Scientist: The target is the beta-lactamase hydrolase-like protein phosphatase-like domain-containing protein from Betaproteobacteria.

Target sequence: MKINKINEEISVSEQINVDDLKIIKDAGFNTIICNRPDNESADQTPQEIIKSAAESVGLNYSFIPIFPGQFTQQAVDEFNEIFLEKENGPIFAYCRTGTRSCTLWALANRDKMSGNEIVEQAKGAGYDLSQLFL

Starting minibinder: QNFFSDKEIEQIVDQAMFFYLEQNGGDLSNFDEDEFEAAVVQLFQRAMQRKQRQQPPSEEQQEEDLERVLREMRRQIRYLLREYRRRR

Predicted starting complex, target first:
Amino acid sequence: MKINKINEEISVSEQINVDDLKIIKDAGFNTIICNRPDNESADQTPQEIIKSAAESVGLNYSFIPIFPGQFTQQAVDEFNEIFLEKENGPIFAYCRTGTRSCTLWALANRDKMSGNEIVEQAKGAGYDLSQLFL
Amino acid sequence: QNFFSDKEIEQIVDQAMFFYLEQNGGDLSNFDEDEFEAAVVQLFQRAMQRKQRQQPPSEEQQEEDLERVLREMRRQIRYLLREYRRRR
Repeated sequence: MKINKINEEISVSEQINVDDLKIIKDAGFNTIICNRPDNESADQTPQEIIKSAAESVGLNYSFIPIFPGQFTQQAVDEFNEIFLEKENGPIFAYCRTGTRSCTLWALANRDKMSGNEIVEQAKGAGYDLSQLFL
Repeated sequence: QNFFSDKEIEQIVDQAMFFYLEQNGGDLSNFDEDEFEAAVVQLFQRAMQRKQRQQPPSEEQQEEDLERVLREMRRQIRYLLREYRRRR
């Protein structure tokens, strides 16, 4: 599992497994956000199993599923309720490749950051959002 | 060797679906697979143009990666329509 850091407040990743939760906690994260709906792949660890593992090591957990391409205002609002509470940070968010998690962060911050800042931070994490925000 | 990584292939298709749904009201009830495929191909070509400025791919790499992106597109369509029907 690779931790793709966007900034000091949030990192994103591909699909994680139960064994990753201790590593994430020890790295200093406080909250897991799962952006991956269940049943996208046969070998996918169900979100409920990740939830239980996160809570067992003292991580907060939220499930904000994003179906491919379907970024709703409700998902943005749910993300912001977590992201804007400083006690929840730093945040670790994941989906299949981290792309949807990174995009949700970008959408939640588009009124607070310029398109160039968003694209540069995403690029530093390994994601190209230039077609969406430039 | 592939020109795009698997992550880049997924990004292209995810972004195409995002633009498609923005233009079509976020609803899959009138989903037009040919229109979506055209959007996928367009974003693939734009991503290719941006990346090839550094190292141009061979025609064989371009063809292989186009097939990869269309395969990912079909995977997403299958998943999304199955989930759409389950929820209705």

All structures and binding outcomes here are predicted rather than measured.

What does Q15->F do in the binder's first helix?

Colleague: Predicted binding is stronger, and this becomes the running best. Q15 hydrogen-bonds to the backbone of target D128 and touches target L132. Phenylalanine gives up that bond and lies against both L129 and L132. Covering these leucines probably outweighs the lost bond and binder Q11's lost contact with target Y127.

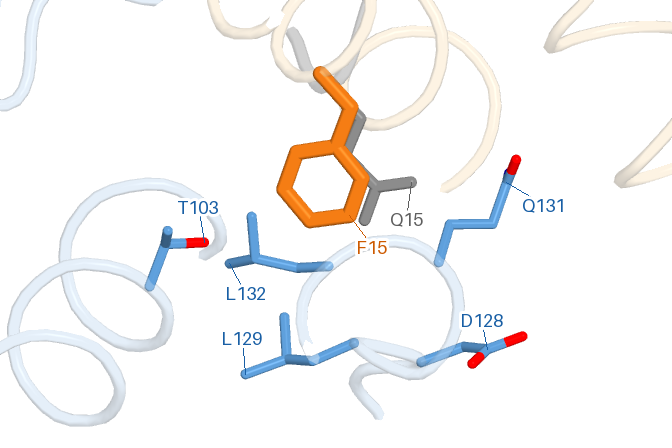
Binder Q15->F, with the old side chain gray, the new one orange, and target residues including D128, L129 and L132 blue. Only one of the repeated predictions is pictured each time, with dashes for its possible hydrogen bonds; the description keeps to bonds found in a majority of the models.

Scientist: What about F15->E with F18->L, a turn along that helix?

Colleague: The pair underperforms badly in silico. Binder E15 leaves target L129 and L132 and only grazes T99, Y127 and D128. Binder L18 keeps target F71 and L132, trading G69 for T103. A carboxylate plausibly suits neither the leucines nor the acidic D128, though either substitution could contribute.

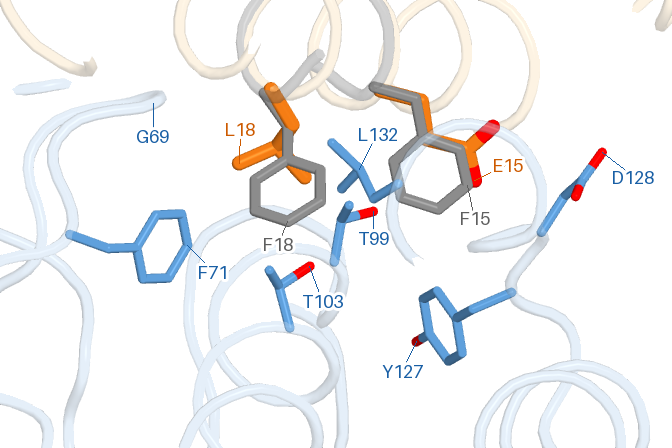
F15->E and F18->L near target F71, D128 and L132, with the old binder overlaid on the new pose.

Scientist: And L43->V, in the second helix?

Colleague: It is predicted to be harmless, with no real gain, so L43 stays. Leucine only brushes target Q131, while the valine variant hydrogen-bonds to it through the binder's backbone, which needs no particular side chain.

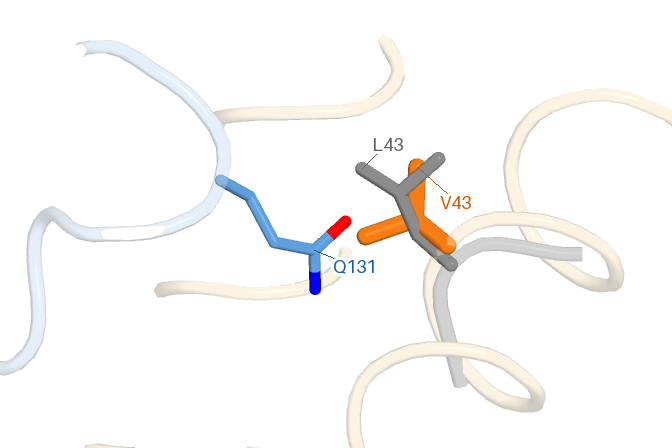
L43->V beside target Q131.

Scientist: How does E10->S in the first helix fare with R82->H in the third?

Colleague: That variant is inferior to the running best by the score. Binder E10 forms salt bridges with target R96 and R100 and a hydrogen bond with T97, whereas serine only hydrogen-bonds to R96. Binder H82 also loses the bond R82 makes to the backbone of target N39. Lost charge pairing is a likely cost, but the effects aren't separated.

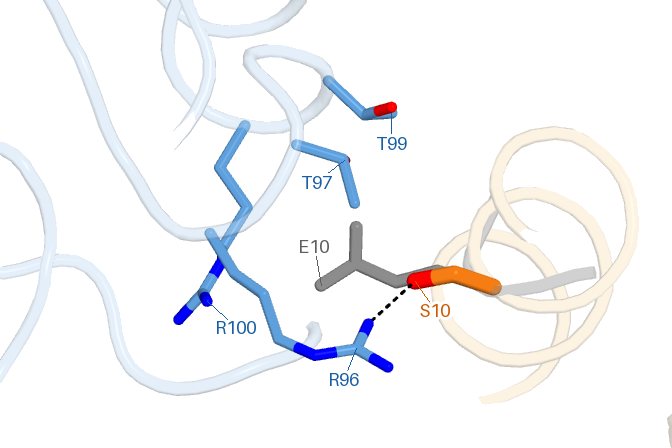
E10->S near target R96, T97 and R100.

Scientist: What happens with F15->W and F19->K, both in the first helix?

Colleague: Predicted binding is weaker, so both phenylalanines stay. Tryptophan keeps target L132 but touches Q131 in place of L129. Binder F19 rests on target L132, while lysine finds no lasting partner. Together they seem to cover the hydrophobic patch less well.

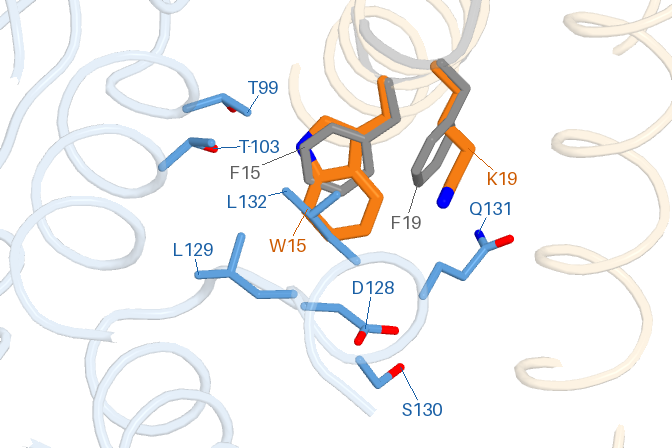
F15->W and F19->K near target L129, Q131 and L132.

Scientist: And E10->R, with A47->G in the second helix?

Colleague: This is predicted to be very harmful, and both are dropped. The binder cannot be placed reliably, so its new contacts are unknown. Arginine would put positive charge where glutamate pairs with target R96 and R100. Binder A47 hardly reaches target Q131, but glycine could also loosen its helix.

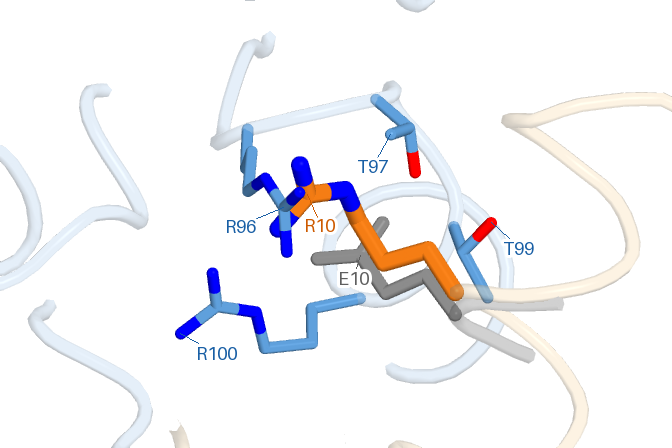
E10->R near target R96 and R100, with the variant overlaid on the earlier design's pose.

Scientist: What does K7->H do, early in the first helix?

Colleague: It underperforms the running best in silico. Lysine lies along target T97 and Y127 and hydrogen-bonds to the backbone of G126. Histidine retains only T97, perhaps because its shorter, stiffer side chain cannot follow the same path.

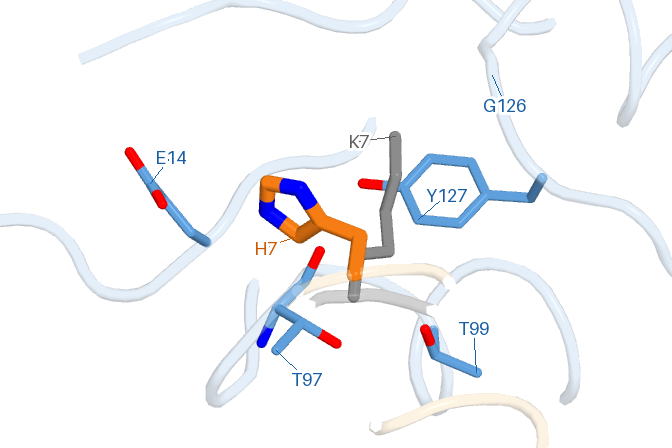
K7->H near target T97, G126 and Y127.

Scientist: How about F18->S, with Y79->L in the third helix?

Colleague: Predicted binding is much weaker, and neither is kept. In the running best, binder F18 meets target G69, F71 and L132, while binder Y79 spans target N39, E40, F67 and P68 and bonds to the D38 backbone. The variant has no trustworthy placement, so I can only infer that removing both rings costs too much packing.

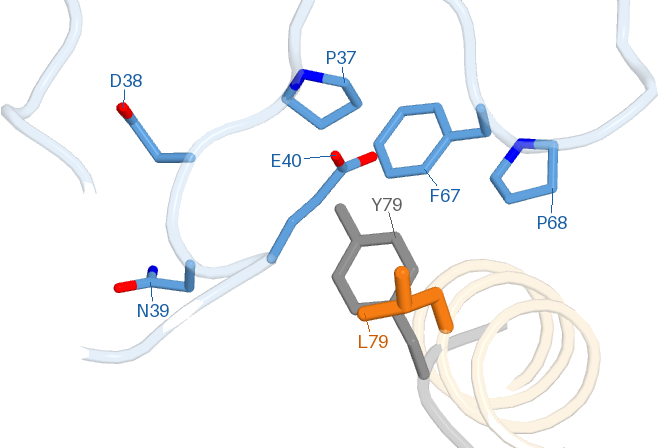
Y79->L near target D38, F67 and P68.

Scientist: And D14->Q in the first helix, with Y79->F?

Colleague: This pair outperforms in silico and becomes the running best. Binder D14 only skims the target, whereas Q14 settles against target P68 and R100. Without the hydroxyl, binder F79 loses the bond to target D38, but it keeps the other ring contacts and adds P37.

Elsewhere, binder E10 trades its salt bridge with target R96 for a hydrogen bond to T99, and binder F15 slips off target L129. Closer packing at the substituted positions may explain the gain, though neither earns the credit alone.

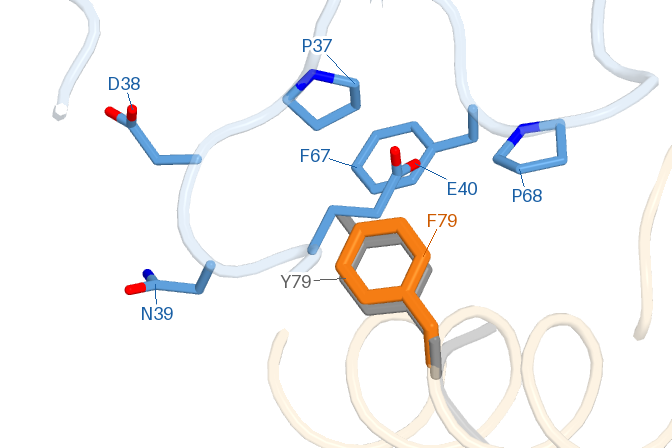
Y79->F near target P37, D38, F67 and P68.

Scientist: What comes of Q76->L and L80->Y in the third helix?

Colleague: By the score they are inferior, so neither stays. Binder position 76 touches target P68 either way. Tyrosine keeps leucine's contacts with target F67 and P68 and adds a hydrogen bond to the P68 backbone. Binder F79 loses target N39, but binder E10 regains its salt bridge to target R96, so the contacts don't clearly explain the decline.

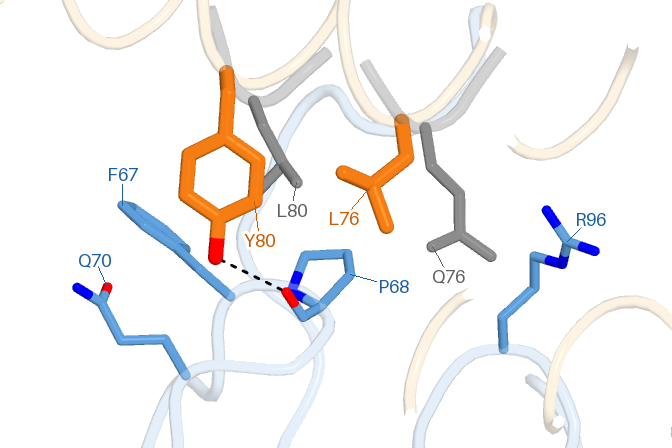
Q76->L and L80->Y near target F67 and P68.

Scientist: And F15->V with M17->Q, in the first helix?

Colleague: They underperform severely in silico and are discarded. Binder F15 currently contacts target T99 and L132, and binder M17 lies over target G69. No dependable arrangement emerges for the variant. Valine is shorter and less suited to helices, and glutamine is more polar than methionine, so either might undermine this face.

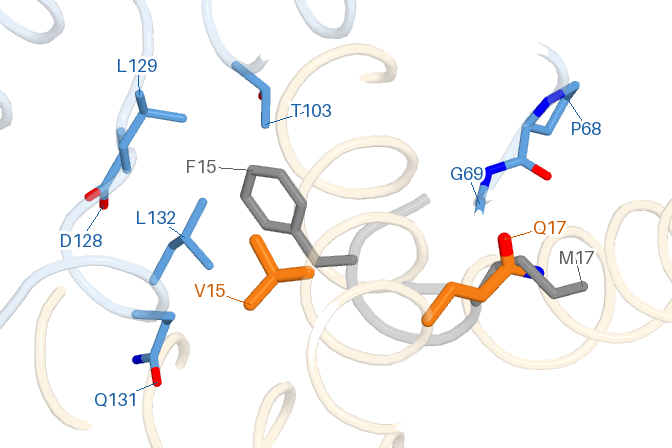
F15->V and M17->Q near target G69, L129 and L132.

Scientist: What does E10->D do alone?

Colleague: It is predicted to be helpful and joins the running best. Aspartate keeps the hydrogen bond to target T97, gives up the one to T99, and restores the salt bridge with R96. Binder F15 also regains target L129. The shorter acid may place the same charge in a way that lets the helix sit better.

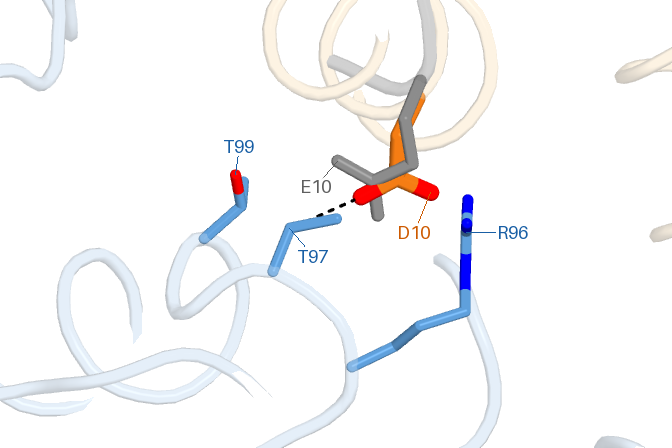
E10->D beside target R96, T97 and T99.

Scientist: And R71->E, in the third helix?

Colleague: Predicted binding is about the same, so R71 stays. Neither side chain makes lasting contact with the target, which probably explains why reversing the charge matters little.

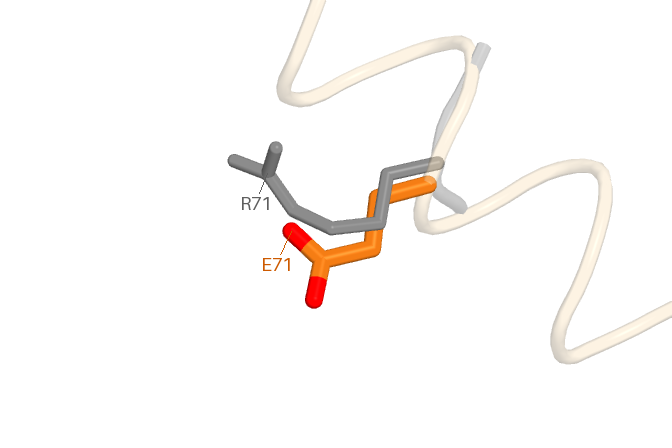
R71->E, with no target residue near enough to draw.

Scientist: What about Q54->E, in the second helix?

Colleague: It is roughly level by the score and isn't adopted. Neither glutamine nor glutamate engages the target consistently, so the added charge has no evident partner there.

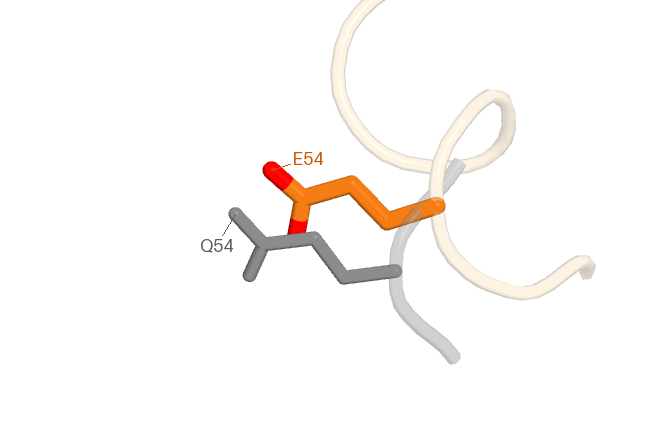
Q54->E, with no target residue within drawing range.

Scientist: How do K7->A and Q11->T fare in the first helix?

Colleague: They are superior by the score, and both enter the running best. Alanine loses lysine's bond to target G126 but still touches Y127, and its backbone hydrogen-bonds to target T99. Threonine exchanges glutamine's bond to the backbone of target D128 for one to T99.

Binder F15 also gains target T103 and Q131, and the backbone of binder L43 bonds to that same glutamine. The smaller side chains may together let the helix nestle closer. Lysine's reach is evidently dispensable here, so histidine's earlier problem may have been its shape or the loss of target Y127.

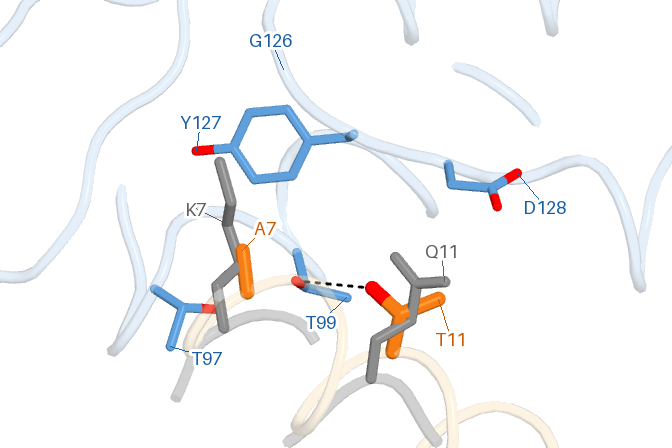
K7->A and Q11->T near target T99, G126, Y127 and D128.

Scientist: And L80->V with R87->L, in the third helix?

Colleague: The pair is predicted to be harmless, without improving on the running best, which stands. Valine touches target P68 as leucine does. Binder L87 loses arginine's contact with target F67, and binder F79 loses target N39, suggesting those contacts are dispensable here.

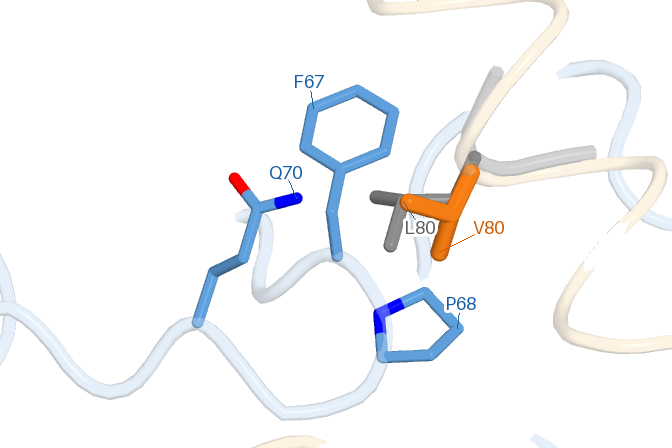
L80->V near target F67, P68 and Q70.

Scientist: What about L21->M in the first helix, with L80->H?

Colleague: Predicted binding is weaker, so both leucines stay. Methionine preserves the contact with target Q70. Histidine adds contact with target F67 and a hydrogen bond to the P68 backbone, while binder R87 loses target F67 and binder F79 loses target N39. As with tyrosine, a polar ring at binder position 80 may disturb its neighbours, but neither ring is tested alone.

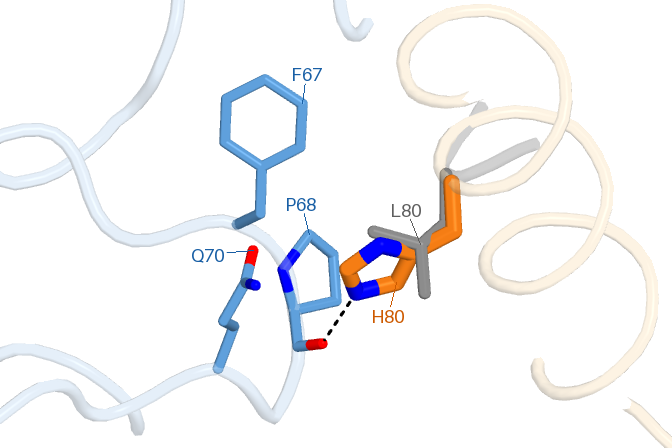
L80->H near target F67, P68 and Q70.

Scientist: Which design is best overall?

Colleague: The one carrying K7->A, E10->D, Q11->T, D14->Q, Q15->F and Y79->F. Its predicted binding is much stronger than the starting design's, and its interface is modelled with confidence.

Final sequence: QNFFSDAEIDTIVQFAMFFYLEQNGGDLSNFDEDEFEAAVVQLFQRAMQRKQRQQPPSEEQQEEDLERVLREMRRQIRFLLREYRRRR

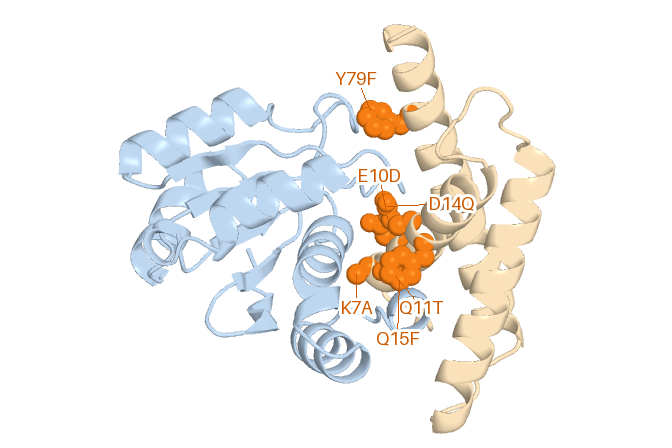
The whole final complex, with the target pale blue, the binder pale orange, and side chains that differ from the start as orange spheres.

Scientist: So what does this target want from a binder?

Colleague: The predictions favor a first helix with hydrophobic and polar sections. Binder F15, F18 and F19 cover the target patch around F71, L129 and L132, and a short acid at binder position 10 pairs with target R96 and bonds to T97. Binder F15 and D10 have the clearest support, each coming from a single substitution. Paired changes favor small residues at binder positions 7 and 11 against target T99, and glutamine at 14 against target G69 and R100.

On the third helix, they favor binder F79 across target P37, F67 and P68, with an aliphatic leucine or valine at binder position 80. Binder R50 and E72 form salt bridges with target D128 and R96 respectively, though their importance is untested.

The predictions disfavor histidine at binder position 7. From paired substitutions, they also caution against removing or reversing the charge at 10, replacing the first helix's interface phenylalanines, losing the ring at 79, or putting a polar ring at 80, even when it adds a hydrogen bond.